The target is an anti-sigma factor antagonist from Actinomycetes, a member of a protein family that helps regulate bacterial transcription. The binding site lies on its helices, where leucines and phenylalanines sit among small polar residues and charged side chains, several of them arginines.

Target sequence: MSFDATLDMAGRTATIRLAGSLDTATAPMFREVIEQASTGPLELLVLNMENLSYMSSAGLRCLLFARQKMGEDTRVMVLGANPEVSRTIRLTGFDQSITMSRHVAD

The starting design is a 77-residue minibinder that meets this site with two helices: SALNFSAEDAEAVFAEMDSDLDSLLKRYRRAEDDGDDDDAAELADLIRKNFRVWVRLYYRYIRIIDDLDDDDDDDDD

Co-folded model of the target and the binder:
């Protein structure tokens, strides 16, 4: 099982590109990248999930951590989550705390 | 309920709650696939309630860990 989280900073926007499976074993890697992104002032945090195949409840805890860590002055956006991951986020109501953007046209 | 528990105790609680929430999500998907709309609606409600409890415990856990680190200088001593 592989997982990757890559941070890219551009101005006041941080993008974290996620790939593979986000679960209990891989959540700490994602949390470290969130902490790195939070070291400076941000207007926008983009969580790019286009290549994320799976997300467990541990991943939901990471999203909660990101929302809390960034504070209310930073927008948090989830980009390109697949239908299963999107459904998980919406079922919990967490989509009301972030912005969800659909996968760009096939 | 959060009185005097350690980081290990908190991890065990969250692991169990992770397992419970993942189980509910699996059951929800099964209900959707089977077309059991009433079951799916009930499971969606349970998932949301479980997540609310989860969020409350997570914020309490963070505050407990933060307070223990501030009040506990055992690593220096």

All structures here are models, so read every effect on binding as a prediction rather than a measurement. Each design is built on the best one so far, called the baseline, and compared with it. Substitutions are always in the binder, and target residues are labelled as such.

## Design 1: D22F

Against the baseline, D22F likely loses on predicted binding. D22, in the first helix, hydrogen-bonds to target S57, including its backbone. With phenylalanine, the binder has no reliably modelled placement. The ring cannot make those bonds and may be too bulky here.

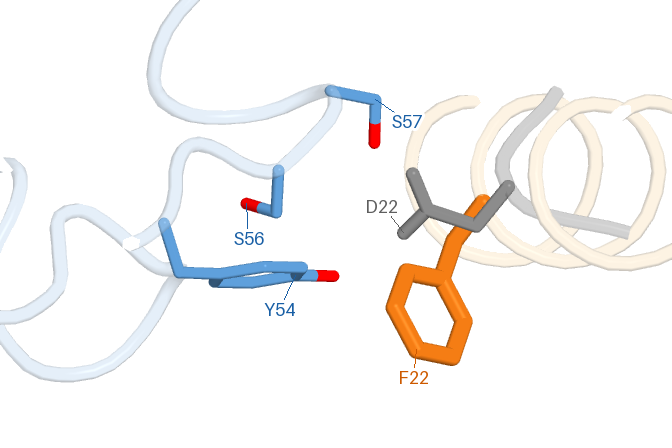
D22F near target Y54, S56 and S57, with the old side chain gray, the new one orange and target residues blue. The close-ups each come from a single predicted structure, whose polar contacts are dashed; the text counts only contacts that most of the models share.

## Design 2: R48Q

Upon R48Q, the complex is predicted to form about as readily. R48, in the second helix, rests against target T92. Glutamine keeps that contact and adds a hydrogen bond to the backbone of target L91, so the positive charge seems dispensable. With no clear gain, R48 stays.

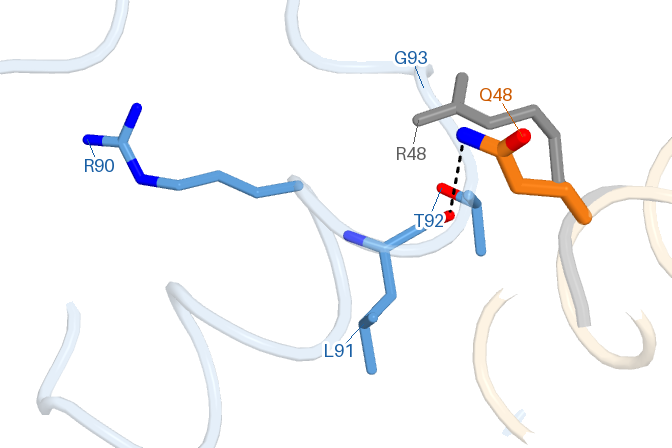
R48Q beside target R90, L91, T92 and G93.

## Design 3: L25Y

With L25Y, the binder is expected to bind less tightly. L25, in the first helix, lies against target T88, whereas the tyrosine variant yields no dependable pose. A large, rigid ring probably fits this space less well than leucine.

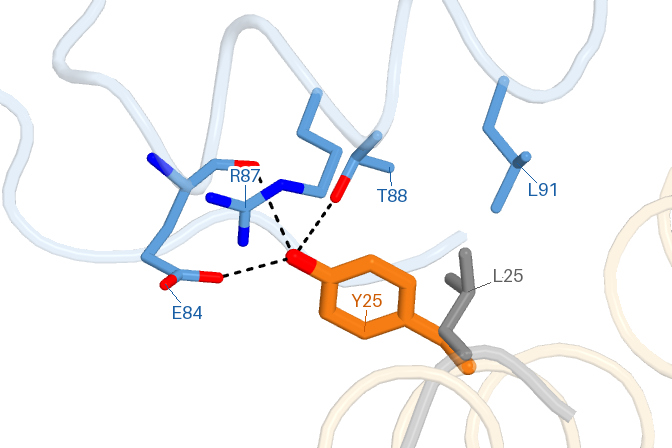
L25Y with target E84, R87, T88 and L91.

## Design 4: Y59T

Y59T leaves the design a stronger predicted binder. Threonine touches target Q68 from the second helix, as tyrosine did. Elsewhere, E11 gains a salt bridge to target R61, D18 settles against that arginine, and hydrogen bonding to target S57 shifts from D18 toward D22. The smaller side chain may let the whole binder seat differently. Y59T enters the baseline.

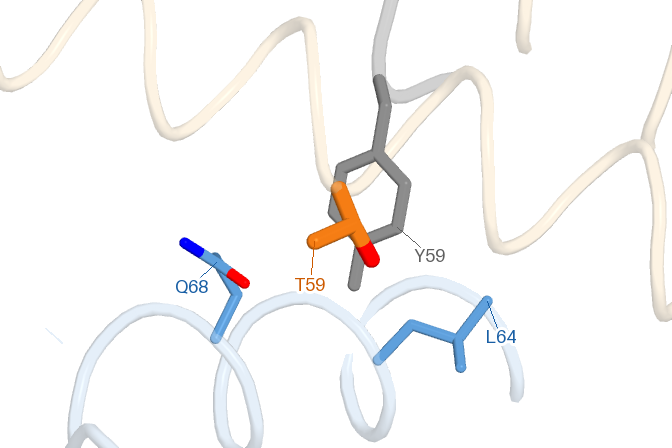
Y59T next to target L64 and Q68.

## Design 5: D18E

If D18E is made, the binder is expected to bind about equally well. Glutamate preserves this first-helix position's salt bridge to target R61 and its contact with target S57 and A58. It gains a backbone hydrogen bond to that serine while D22 loses one. Either acid appears to serve, and D18 stays.

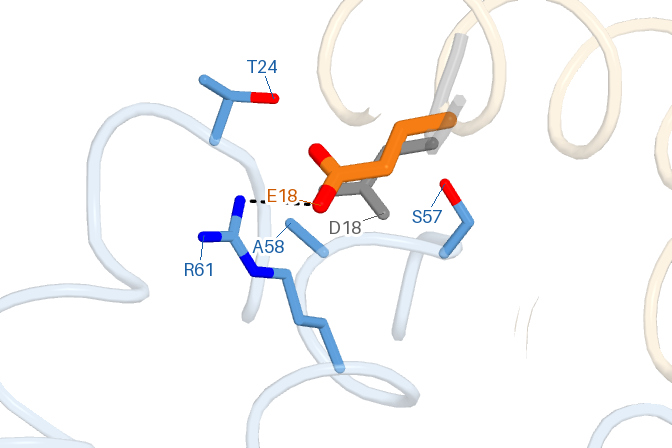
D18E among target T24, S57, A58 and R61.

## Design 6: I47F

Against the baseline, I47F is predicted to lose on binding. Both side chains reach from the second helix to target L91 and T92, but with phenylalanine the neighbouring R48 loses touch with that threonine. The ring may take up too much room without finding a new partner.

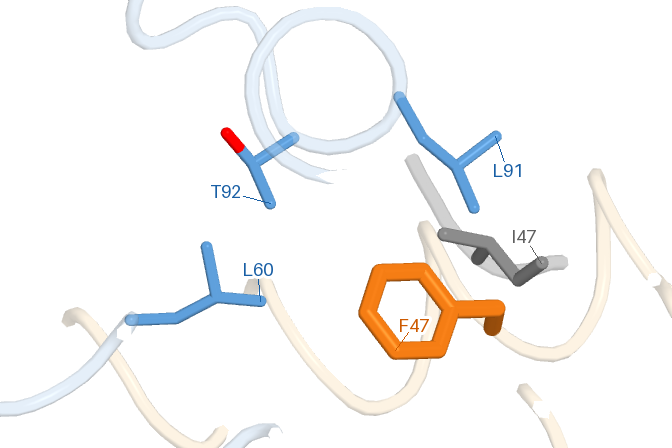
I47F facing target L60, L91 and T92.

## Design 7: R63F

Upon R63F, the modelled complex forms less readily. R63, in the second helix, only grazes target Q68, and phenylalanine finds no lasting partner. Farther away, D18 loses its close fit against target R61, and F51 parts from target L60. The local contacts do not explain these shifts.

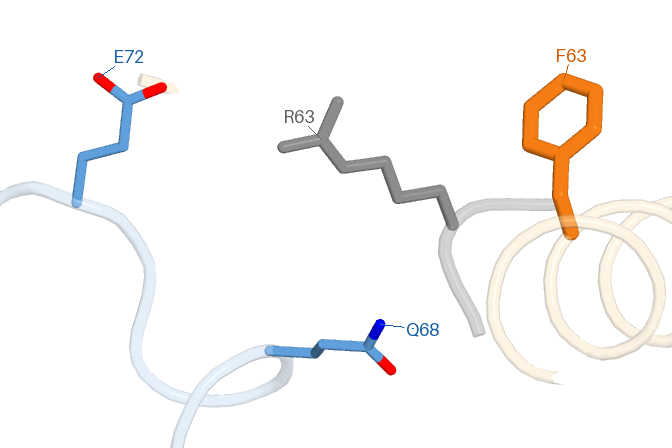
R63F near target Q68 and E72.

## Design 8: E11R

With E11R, binding is expected to loosen. E11, in the first helix, forms salt bridges with target R31 and R61. Arginine makes no persistent contact, and D18 no longer nestles against target S57, A58 and R61. Repulsion between like charges is a plausible cause.

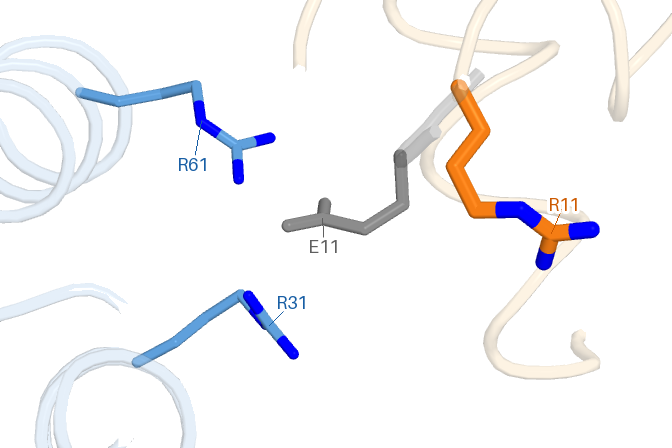
E11R opposite target R31 and R61.

## Design 9: Y58V

Y58V makes for a stronger binder in the prediction. Valine reaches the same target residues from the second helix as tyrosine: R61, L64 and F65. T59 now hydrogen-bonds to target Q68, and the binder's Y61 to target R31, although E11 loses its bridge to target R61. A compact hydrophobic side chain may let these neighbours approach more closely. The baseline becomes Y59T+Y58V.

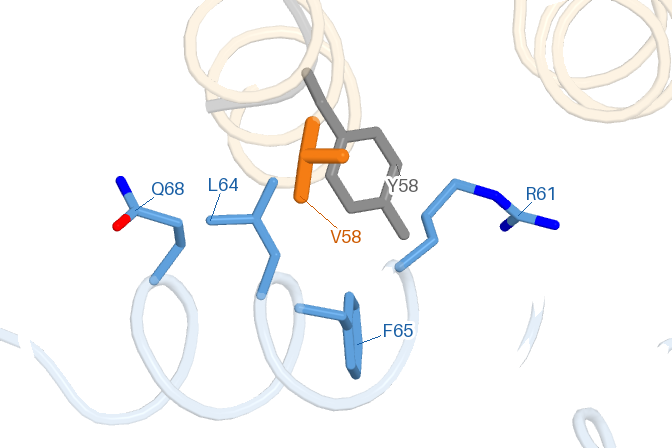
Y58V against target R61, L64, F65 and Q68.

## Design 10: I62D

If I62D is made, the binder is predicted to bind far worse. I62, in the second helix, covers target F65, Q68 and K69. Aspartate holds none of them, not even the oppositely charged lysine, and F51 loses target L64. This patch apparently needs nonpolar cover that a short acid cannot supply.

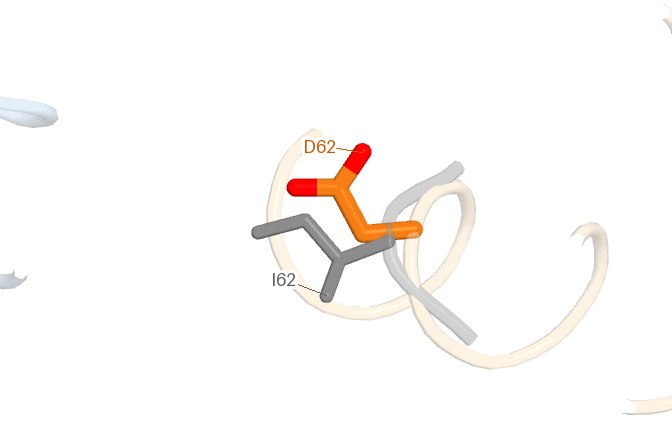
I62D, with the old binder overlaid on the new pose and no target residue close enough to draw.

## Design 11: T59Y

Against the baseline, T59Y is predicted to lose by a wide margin. The restored tyrosine only brushes target Q68, where threonine made a hydrogen bond. W54 also loses target L64, and the binder's Y61 loses its bond to target R31. This agrees with design 4: a small polar residue seems to fit better.

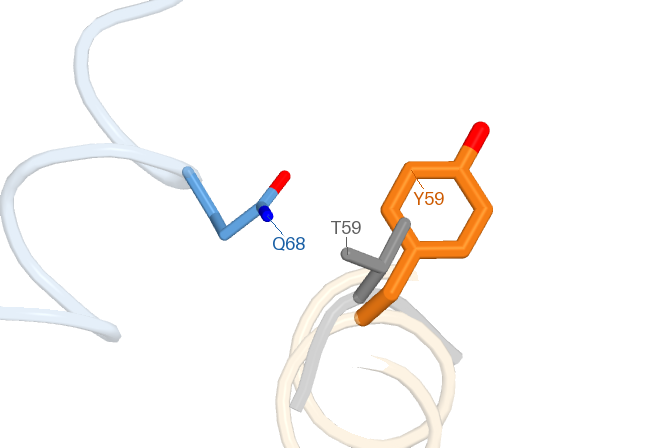
T59Y beside target Q68.

## Design 12: R29F

Upon R29F, the complex is expected to form less readily. R29, in the first helix, makes a salt bridge with target E84. Phenylalanine leans on target R87 instead, and the bond between the binder's Y61 and target R31 disappears. The new contact probably cannot repay the lost charge pair.

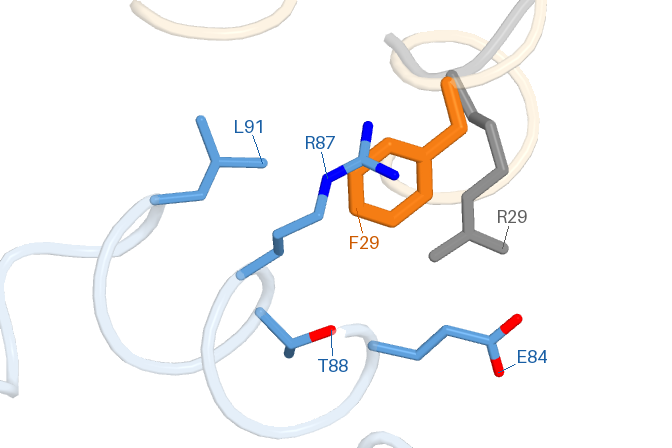
R29F with target E84, R87, T88 and L91.

## Design 13: I47Y

With I47Y, the binder is expected to bind much less tightly. Tyrosine keeps isoleucine's contacts with target L91 and T92 and adds a hydrogen bond to target S57. However, R48 loses target T92, F51 loses target L64, and D22 loses a backbone bond to that serine. As with I47F, the ring seems to disturb its neighbours.

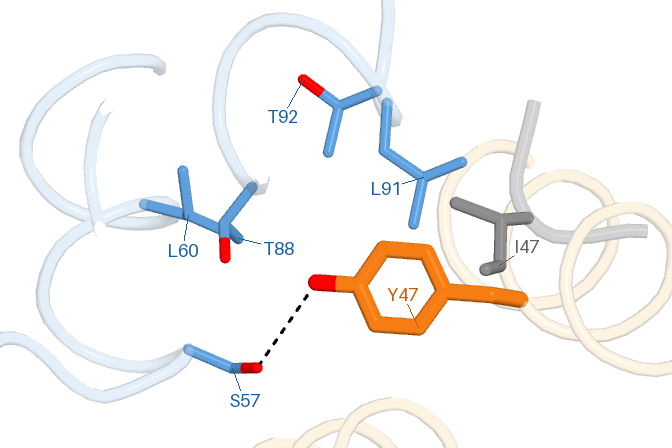
I47Y among target S57, L60, T88, L91 and T92.

## Design 14: W54F

W54F leaves predicted binding about unchanged. W54, in the second helix, spans target S57, L60, R61 and L64, while phenylalanine retains only the arginine. The contacts alone do not explain the tie, though an aromatic ring against target R61 may be what matters most. W54 stays.

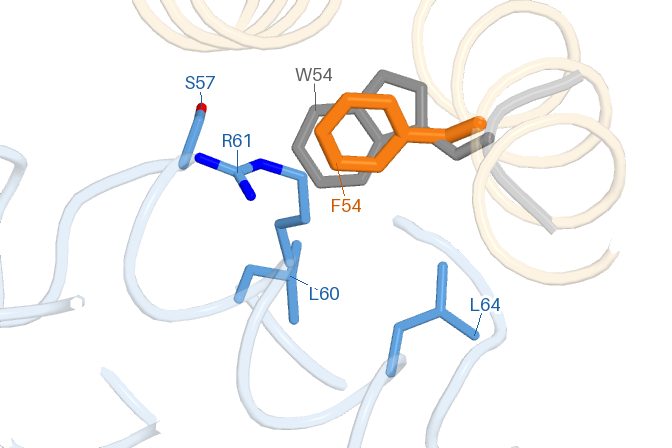
W54F over target S57, L60, R61 and L64.

## Design 15: F14L

If F14L is made, the binder is predicted to bind far worse. F14, in the first helix, lies against target R61, which leucine hardly reaches. V58 also loses that arginine, and F51 loses target L60. Aromatic faces interact well with arginine's flat, charged end, which may explain why hydrophobicity alone falls short.

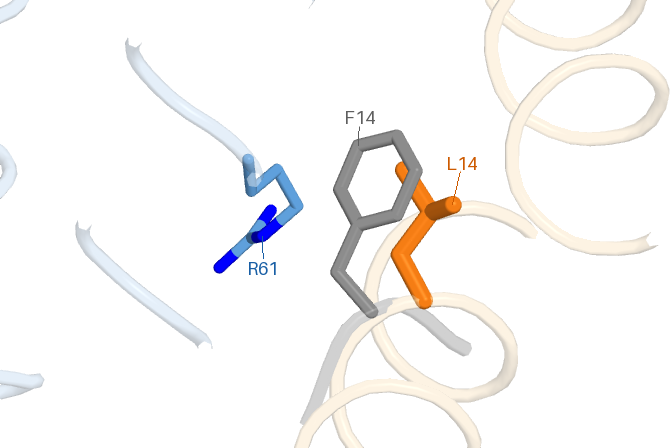
F14L next to target R61.

## Design 16: D18S

D18S falls far behind the baseline on computed binding. Serine makes a backbone hydrogen bond to target S57 but gives up the salt bridge to target R61. E11 picks up a bridge to that arginine, yet V58 loses it and L25 leaves target T88. Since glutamate is tolerated here, negative charge appears to be the key.

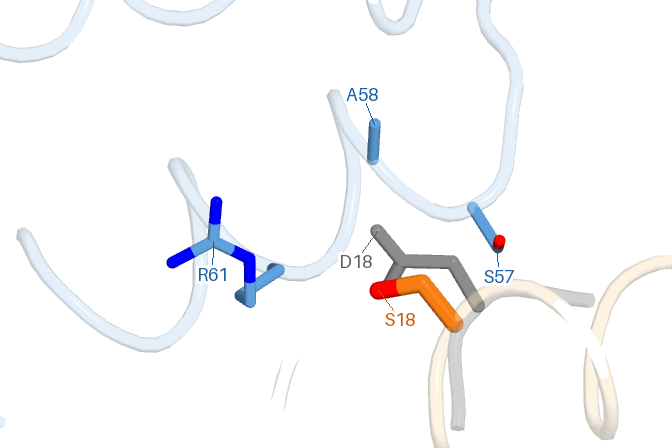
D18S near target S57, A58 and R61.

## Design 17: D22G

Upon D22G, the complex is predicted to form more readily. Glycine gives up aspartate's hydrogen bonds to target S57 and barely meets it. D18 takes over a backbone bond to that serine and fits against target R61 again. Taken with D22F, this suggests that room matters more here than hydrogen bonding, even though glycine usually destabilizes helices. The baseline becomes Y59T+Y58V+D22G.

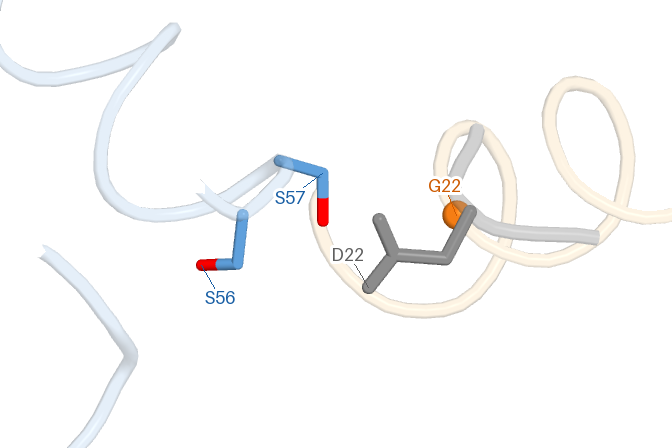
D22G beside target S56 and S57.

## Design 18: V55A

With V55A, much weaker binding is expected. Alanine still touches target L64 from the second helix, but F51 loses target L60, while L21 regains target S57. Removing valine's branches may leave a gap in the hydrophobic centre of the interface.

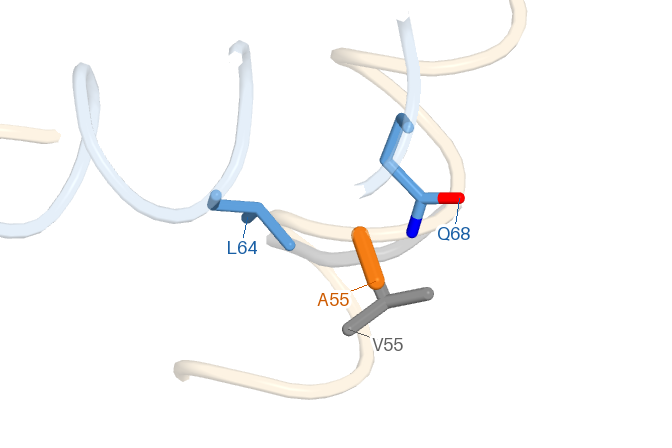
V55A facing target L64 and Q68.

## Design 19: L25F

L25F leaves the design a weaker predicted binder. Leucine touches target T88, and phenylalanine extends to target L60, L91 and T92 as well. The wider contact does not explain the loss, but tyrosine also fares worse here, so a ring may be hard to accommodate.

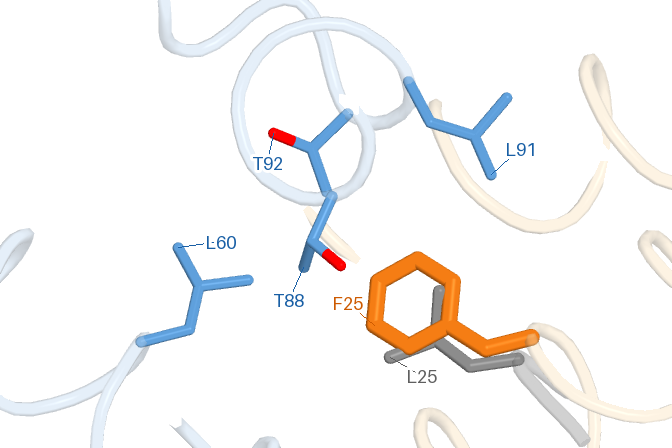
L25F against target L60, T88, L91 and T92.

## The resulting binder

The best design overall is Y59T+Y58V+D22G, which is predicted to bind far better than the start and has a confidently modelled interface. Every retained substitution makes a side chain smaller.

Final sequence: SALNFSAEDAEAVFAEMDSDLGSLLKRYRRAEDDGDDDDAAELADLIRKNFRVWVRLVTRYIRIIDDLDDDDDDDDD

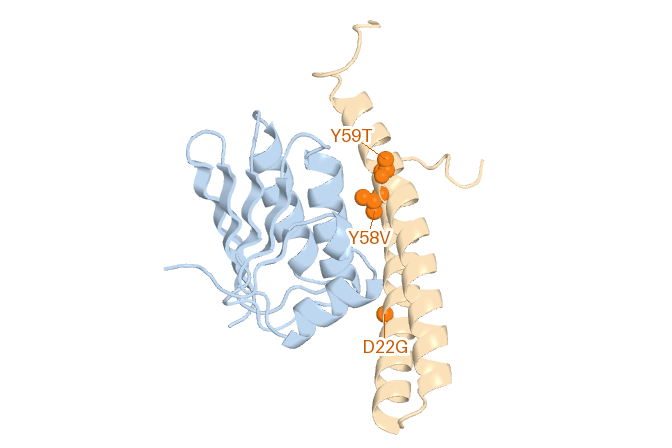
The whole final complex, with the target pale blue, the binder pale orange and the side chains that differ from the start as orange spheres.

## What this target wants

The predictions favor a hydrophobic second helix. I47 meets target L91 and T92, F51 and V55 cover the patch around target L64, and V58 and I62 lie against target F65. Branched aliphatic side chains are preferred at binder positions 47, 55, 58 and 62, and at 25 in the first helix. F51 is central in the models but is never varied.

Around target R61, the predictions favor an aromatic ring at binder position 14 and an acid at 18, with either tryptophan or phenylalanine at 54. At the edges, R29 pairs with target E84, and the untested E32 and D66 pair with target R87 and K69. Small residues do best opposite target S57 and Q68: glycine at binder position 22 and threonine at 59.

The models argue against rings at binder positions 22, 25, 29, 47, 58, 59 and 63, a positive charge at 11, an acid at 62, and trimming 55 to alanine. An added contact or hydrogen bond does not by itself improve predicted binding, so judge each side chain also by how it lets its neighbours fit.